Engineer: What is the target?

Analyst: A DNA-binding response regulator, possibly just one domain of it.

Engineer: And the site? We start from a 67-residue minibinder with two helices.

Target: MALRILAVDDEADVLHLLETKLGKAGYEVSTARNGEEGVEKALAERPDIMVVDVMMPKKDGYEVVAEVKGMLGDDAPVIILLTAKGQEQDVIRGLSGGADDYIVKPFSPRELLERIRVALIRRGRISLPRDNAEACGGPDGE

Starting binder: PPRSEEEEEEEFEDIFDYFFMVFTFLKELRYIFRDNRRLRRLIRRARRALMRAFRRFMRERARRRRQ

This is the structural model for those sequences.
């Protein structure tokens, strides 16, 4: 069963690119166009991962993280924040709010995928990766 | 030959990654320069041009895979 990602960003074109790249990597992707929708879908859909843009009107990514973690506790998804460079106080705020990692823009999709994988391992949601499933054994190697 | 298909797929992934990086960065620039009318217009044009190039790229890939 594929791991599920909820991508939250107020720009449709960004969501499209995320959906394309993450879907290619084997994730099931749903999207939210704002922070309120992001919180609603996190609670309703219970994704395994959230990728959340910080800069959104009304409810920003920090608020989304705080609300989701507050409501779901240990059952909360892995949460990766996408943030602008240069705000140390913002990074500290997000980590205190429960984000699993931060990625500073601009970033490559490879960097995003690696950070997601590392965060999943750290949370005990997957074992160490063996990315070439057809070339090497799967999760257990049989 | 099968190697050619693998090389095409790697090329596609590299080009897609480039579009991804630039597009996600343009969102930041739009916000940073939102109060500058000239720069706002330039960023909007850049975003349109990039999205047109991306759509052309995706159509070309789809065409190759059908043939």
């Amino acid at each position: 069963m594929a791991l599920r990602i909820l991508a939250v960003d107020d720009e449709a074109d960004v969501l499209h690119l995320l959906e394309t790249k993450l879907g290619k990597a084997g994730y099931e992707v749903s999207t939210a166009r704002n922070g309120e929708e992001g919180v609603e879908k996190a609670l309703a859909e219970r994704p395994d991962i959230m990728v959340v843009d910080v800069m959104m009107p009304k409810k920003d990514g920090y608020e989304v993280v705080a609300e989701v973690k507050g409501m779901l506790g240990d059952d909360a998804p892995v949460i990766i924040l996408l943030t602008a460079k240069g705000q140390e106080q913002d990074v500290i705020r997000g980590l205190s709010g429960g984000a699993d990692d931060y990625i500073v823009k601009p970033f490559s999709p490879r960097e995003l995928l690696e950070r997601i994988r590392v965060a999943l391992i750290r949370r005990g949601r997957i074992s160490l990766p063996r990315d070439n499933a057809e070339a090497c054994g799967g999760p257990d190697g049989e | 030959p099968p190697r050619s298909e693998e090389e095409e797929e790697e090329e596609f992934e590299d080009i897609f990654d480039y579009f991804f990086m630039v597009f996600t960065f343009l969102k930041e620039l739009r916000y940073i320069f939102r109060d500058n009318r000239r720069l706002r217009r330039l960023i909007r044009r850049a975003r349109r041009a990039l999205m047109r190039a991306f759509r052309r790229f995706m159509r070309e890939r789809a065409r190759r895979r059908r043939q």

Analyst: The target offers a hydrophobic patch around Val14, Leu17, Leu18, Phe107 and Pro109. On one side lie its acidic Asp9, Asp10, Glu11, Asp13 and Asp53, and on the other its basic Lys21, Lys24 and Arg110. All structures and shifts in binding here come from a computer model judging predicted interfaces, not from measurement.

Engineer: Each trial alters the baseline, the best binder so far. What about asparagine in place of Glu13, alanine in place of Tyr18 and lysine in place of Arg65?

Analyst: Only Glu13 has lasting contacts, salt bridges to the target's Lys21 and Lys24. The variant is neither a better nor a poorer predicted binder, so the baseline stays. Asn13 just grazes those lysines, but the binder's Glu10 now pairs with target Arg110, perhaps compensating.

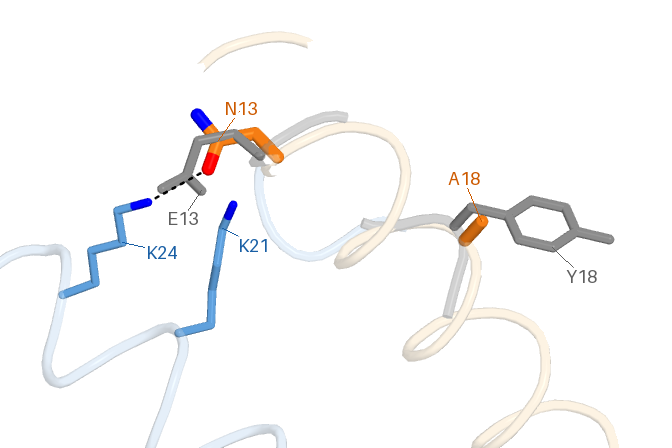
Asparagine in place of Glu13 and alanine in place of Tyr18, with target Lys21 and Lys24; old side chains are gray, new ones orange and target residues blue. Each close-up shows one of several predicted models, with close polar atoms joined by dashes; the description keeps to bonds found in a majority of the models.

Engineer: And tryptophan in place of Phe12, which has no regular partner on the target?

Analyst: It is a comparable predicted binder and is not kept. The larger ring finds no partner either.

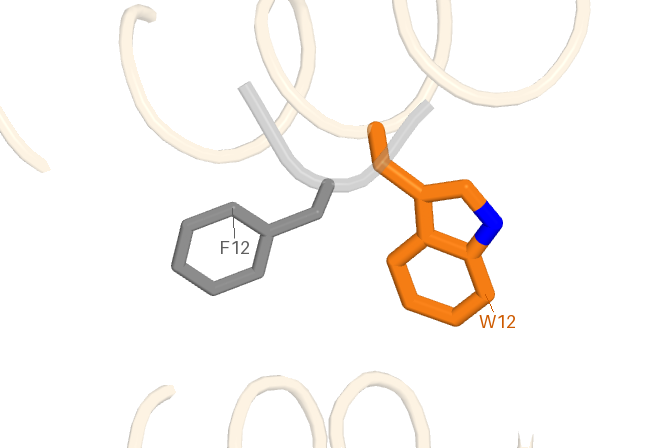
Tryptophan in place of Phe12, with no target residue near enough to draw.

Engineer: What does histidine in place of Lys27 do?

Analyst: The lysine forms salt bridges with the target's Asp9, Asp10 and Asp53 and touches Glu11, near the like-charged Lys105. Predicted binding hardly moves, and lysine stays. Histidine gives up those bridges and rests against target Glu11 and Val14. A new bridge from binder Arg55 to target Asp13 may offset the loss.

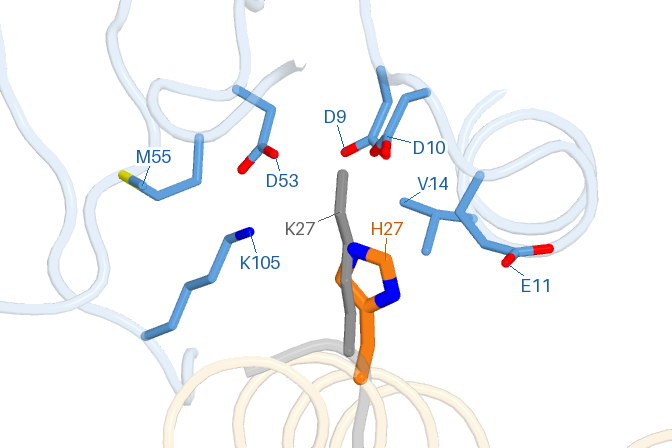
Histidine in place of Lys27, with target Asp9, Asp10, Glu11, Val14 and Asp53.

Engineer: How about isoleucine in place of Phe23, whose ring lies against the target's Asp13 and Leu17?

Analyst: That is a better predicted binder and becomes the baseline. Isoleucine keeps the Leu17 contact and leaves Asp13, which pairs with binder Arg55. The binder's Lys27 and Arg47 also settle against target Asp9 and Glu11, respectively. A smaller side chain may give these charged groups room to meet.

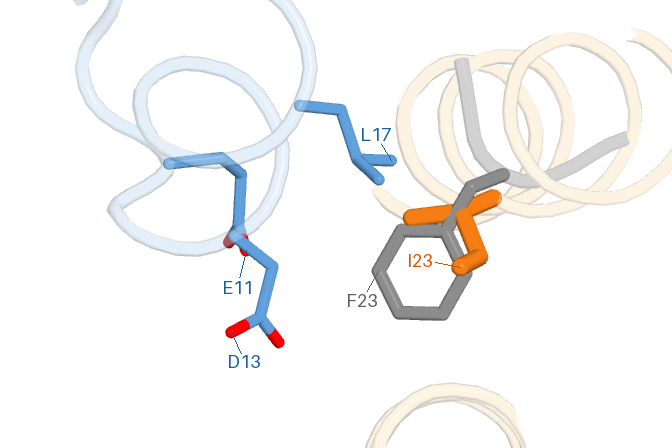
Isoleucine in place of Phe23, with target Glu11, Asp13 and Leu17.

Engineer: Next, glutamine in place of Phe25?

Analyst: The ring touches target Pro106 in the starting design but has no consistent contact in this baseline. The change gives a better predicted binder and is carried forward. Glutamine reaches Pro106, and binder Phe16 gains contact with target Pro109. A flexible polar side chain probably suits this edge better than an idle greasy ring.

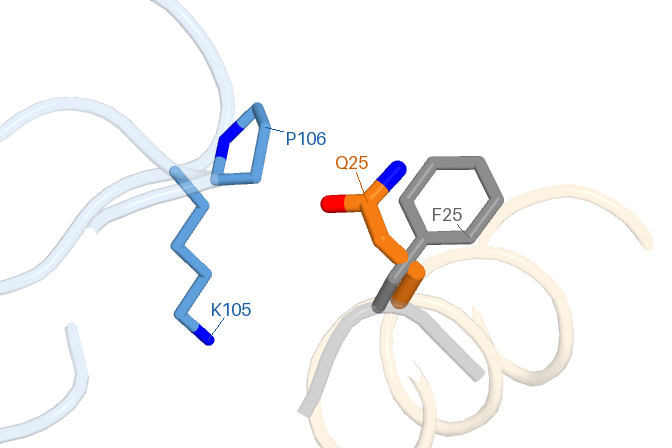
Glutamine in place of Phe25, with target Lys105 and Pro106.

Engineer: Suppose we combine tyrosine in place of Phe19, arginine in place of Lys27 and tryptophan in place of Met51.

Analyst: Phe19 brushes target Leu17, Lys27 bridges the aspartates, and Met51 touches target Asp13. This is a far poorer predicted binder, and we drop it. Tyr19 loses contact, and binder Arg47 no longer lies against target Glu11. Yet Arg27 keeps the bridges and hydrogen-bonds to target Met55's backbone, while Trp51 covers target Asp13, His16 and Leu17. The contacts don't explain so large a loss, and no single change can be blamed.

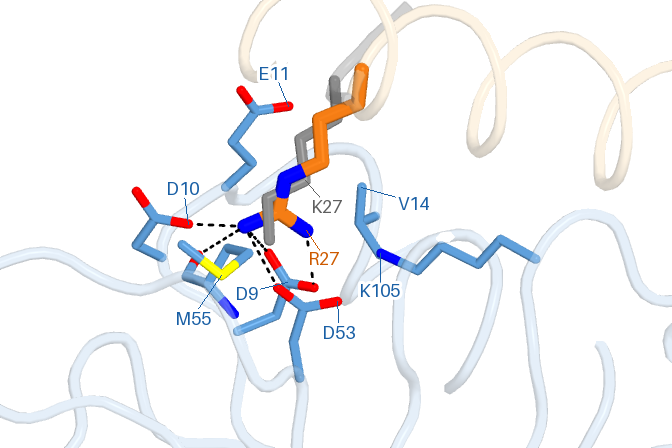
Arginine in place of Lys27, with target Asp9, Asp10, Asp53 and Met55.

Engineer: What about leucine in place of Thr24, which sits against the target's Val14?

Analyst: The two are similar predicted binders, so threonine remains. Leucine touches both Val14 and Phe107 on the target, but the extra hydrophobic contact brings no evident gain.

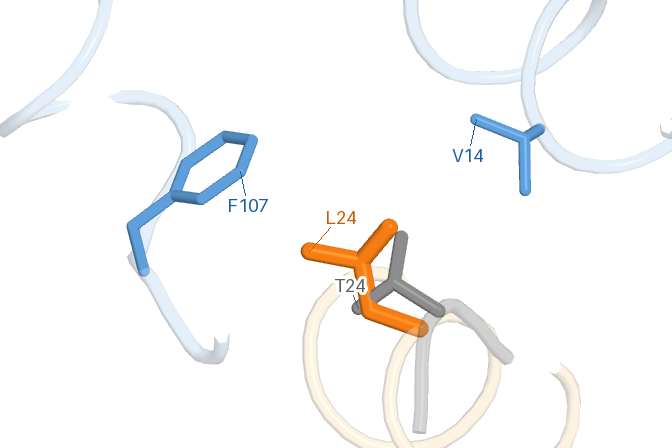
Leucine in place of Thr24, with target Val14 and Phe107.

Engineer: And phenylalanine in place of Lys27, the residue bridging the aspartates?

Analyst: A much poorer predicted binder results, and lysine stays. The ring lies against target Glu11, Asp13 and Val14 with no salt bridges. Binder Phe16 loses target Pro109, and binder Arg47 eases off target Glu11. Since histidine is tolerated without those bridges, the likelier problem is a bulky, wholly nonpolar ring among acids.

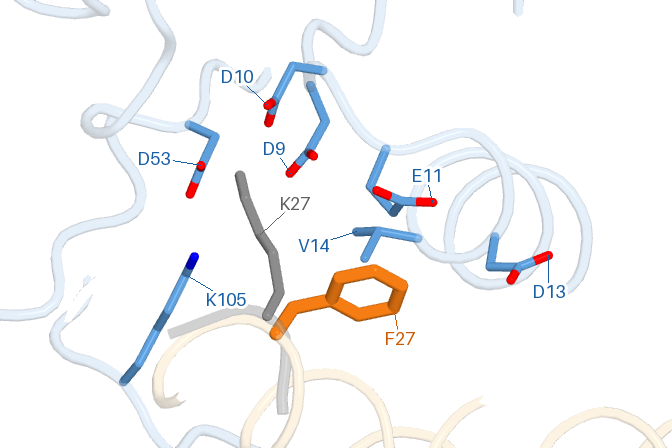
Phenylalanine in place of Lys27, with target Asp9, Asp10, Glu11, Asp13, Val14 and Asp53.

Engineer: What happens with phenylalanine in place of Glu13, the partner of target Lys21 and Lys24?

Analyst: It is a poorer predicted binder and is set aside. The ring only skims target Lys21 and Arg110. Asparagine also loses the bridges without evident cost in its combination, so this basic rim may prefer polarity without strictly needing a charge.

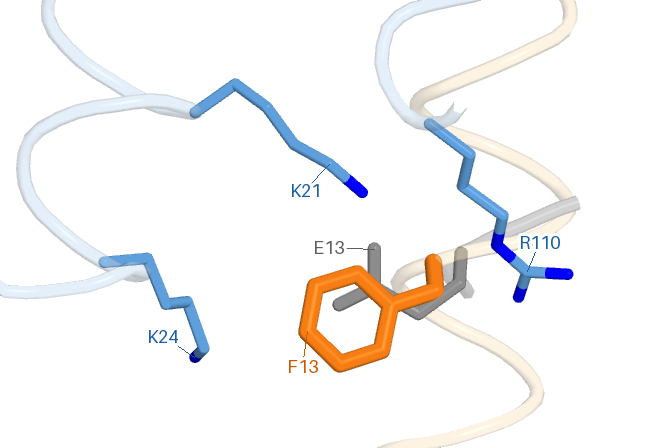
Phenylalanine in place of Glu13, with target Lys21, Lys24 and Arg110.

Engineer: Now take aspartate in place of Glu9, methionine in place of Glu28 and valine in place of Arg55.

Analyst: Glu9 pairs with target Lys24, and Arg55 with target Asp13. Glu28 touches target Ala84 and bridges to Lys105, but sits near the like-charged Asp53. Together they make an equivalent predicted binder, leaving the baseline as it is. Positions 9 and 55 lose contact, Met28 meets target Met55 and Ala84, and binder Glu10 pairs with target Arg110. Gains and losses may cancel.

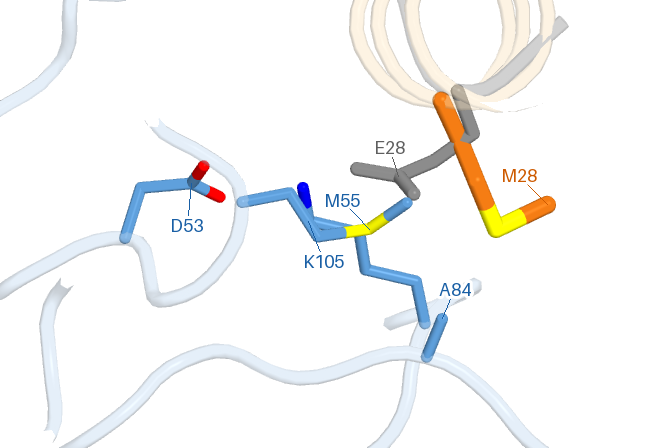
Methionine in place of Glu28, with target Asp53, Met55, Ala84 and Lys105.

Engineer: How does valine in place of Ile23 fare, where isoleucine touches target Leu17?

Analyst: As a predicted binder it is on a par with the baseline, which stays. Valine holds Leu17, and binder Met51 now touches it too. Either branched side chain seems sufficient.

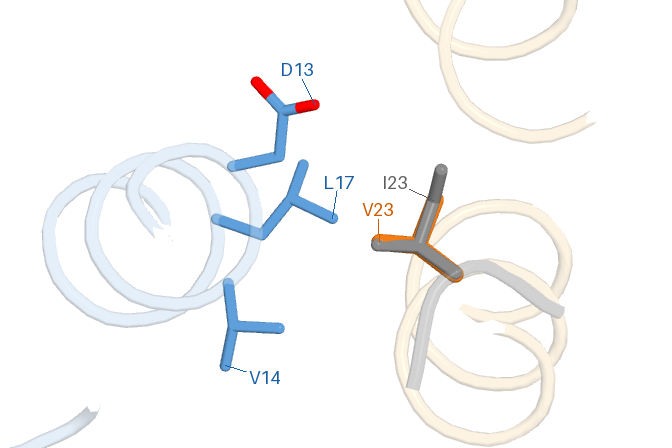
Valine in place of Ile23, with target Asp13, Val14 and Leu17.

Engineer: What of serine in place of Glu13, asparagine in place of Asp17 and glutamine in place of Glu28?

Analyst: On the target, Glu13 bridges to Lys21 and Lys24, Asp17 to Lys21 and Arg110, and Glu28 to Lys105. The combination is a poorer predicted binder and is discarded. Ser13 hydrogen-bonds to target Arg110, Asn17 still touches Pro109, and Gln28 still touches Ala84 and Lys105, but their salt bridges are gone. Removing so much negative charge opposite basic residues is the probable cost, though the shares are unknown.

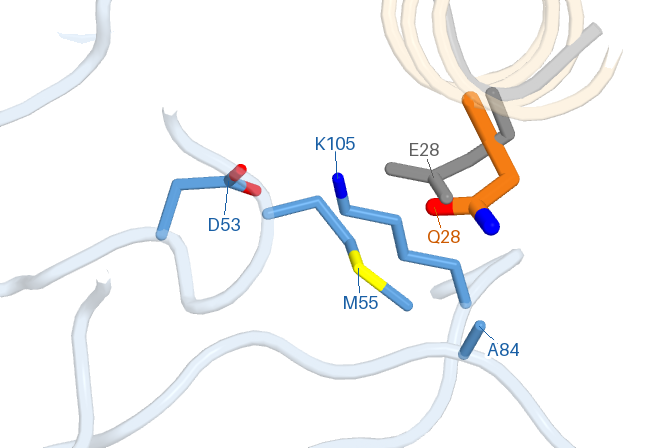
Glutamine in place of Glu28, with target Asp53, Ala84 and Lys105.

Engineer: And leucine in place of Met21, methionine in place of Glu28 and tyrosine in place of Arg61?

Analyst: Met21 lies along target Pro106, Phe107 and Ser108. Glu28 sits by target Ala84, Lys105 and Asp53, and Arg61 is near the like-charged target Lys24. Here we get a better predicted binder, and all three changes enter the baseline. Leu21 keeps Pro106 and Phe107, Met28 keeps Ala84, and Tyr61 grazes Lys24. Binder Phe12 now meets Lys24 as Glu13 loses its bridge there, and binder Met51 reaches target Leu17. Relieving the repulsions at positions 28 and 61 may help, but Met28 also appears in a neutral trial, and no change is isolated.

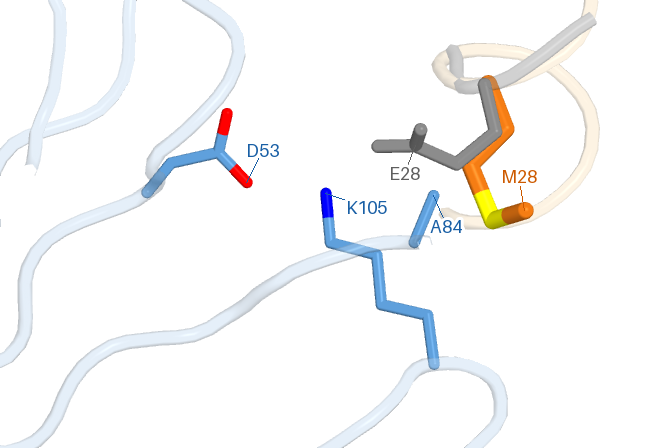
Methionine in place of Glu28, with target Asp53, Ala84 and Lys105.

Engineer: What about tyrosine in place of Phe16, which nestles against target Leu17, Thr20, Lys21 and Pro109?

Analyst: That single change makes a far poorer predicted binder, so phenylalanine stays. Tyrosine keeps those contacts and adds a hydrogen bond to Leu17's backbone, so the contacts alone don't explain it. Burying a hydroxyl in a snug, largely nonpolar space may cost more than the bond repays.

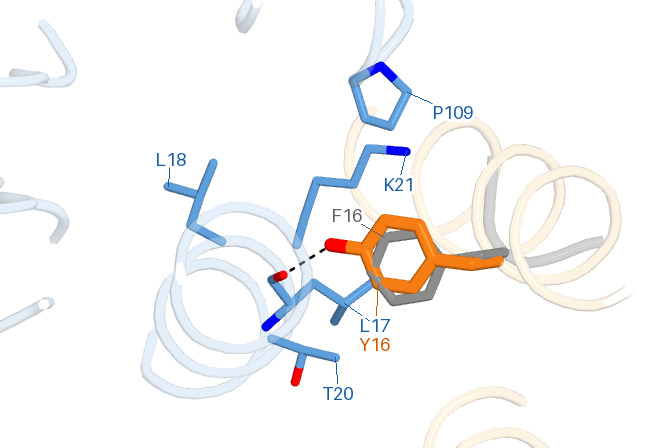
Tyrosine in place of Phe16, with target Leu17, Thr20, Lys21 and Pro109.

Engineer: Consider serine in place of Glu10, proline in place of Phe16 and methionine in place of Phe20.

Analyst: Glu10 has no lasting partner, Phe16 fills the space just described, and Phe20 covers target Leu17, Leu18, Phe107 and Pro109. The variant is a much poorer predicted binder and is not adopted. It cannot be placed reliably on the target, so its contacts are unknown. Losing both rings plausibly strips the hydrophobic core, and proline tends to break helices.

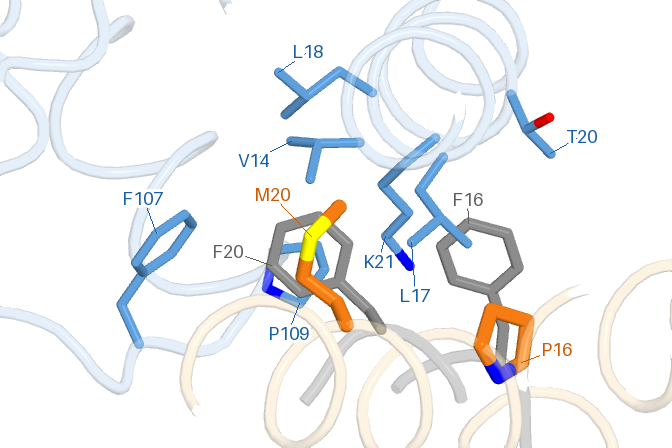
Methionine in place of Phe20 and proline in place of Phe16, with target Leu17, Leu18, Phe107 and Pro109.

Engineer: And arginine in place of Glu13, arginine in place of Lys27 and valine in place of Arg30?

Analyst: Glu13 bridges to target Lys21 and has a backbone hydrogen bond with Arg110. Lys27 holds the aspartates, and Arg30 pairs with target Asp10 and Glu11. This is a far poorer predicted binder, and the baseline stands. Its position on the target is too uncertain to read contacts. Arg13 would face positive charges and Val30 cannot form salt bridges, but the causes can't be separated.

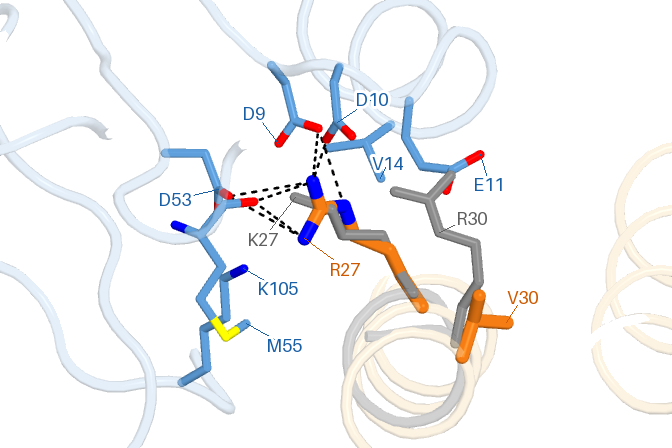
Arginine in place of Lys27 and valine in place of Arg30, with target Asp9, Asp10, Glu11 and Asp53.

Engineer: Which design is best overall?

Analyst: The one carrying Leu21, Ile23, Gln25, Met28 and Tyr61. It is a far better predicted binder than the start, with a confidently modelled interface.

Final binder: PPRSEEEEEEEFEDIFDYFFLVITQLKMLRYIFRDNRRLRRLIRRARRALMRAFRRFMREYARRRRQ

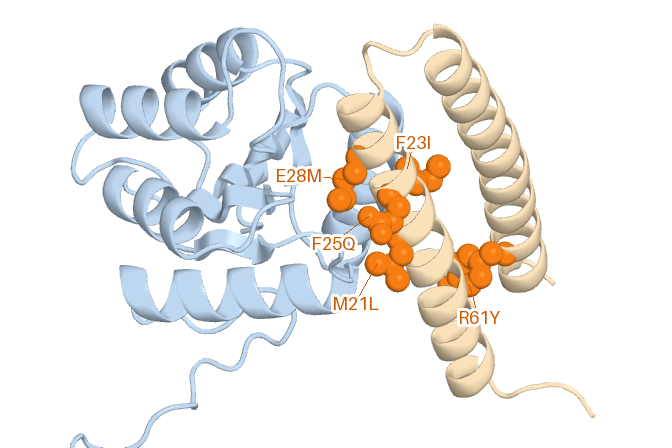
The final complex, with the target pale blue, the binder pale orange and side chains that differ from the start as orange spheres.

Engineer: So what does this target want from a binder?

Analyst: The predictions favor a hydrophobic core flanked by matching charges, mostly on the binder's first helix. Phe16 and Phe20 cover the patch around target Leu17 and Pro109, with isoleucine or valine at 23, threonine or leucine at 24, and glutamine at the edge at 25. Leu21, Met28 and Tyr61 are favored as a set. The binder's Lys27, Arg30 and Arg47 face the target's acids, while its Glu13 and Asp17 face the basic rim.

The predictions argue against tyrosine at 16, phenylalanine at 13, 23, 25 or 27, and neutralizing 13, 17 and 28 together. Arginine at 27 is suspect, though only seen in combinations. An added contact does not by itself mean better predicted binding.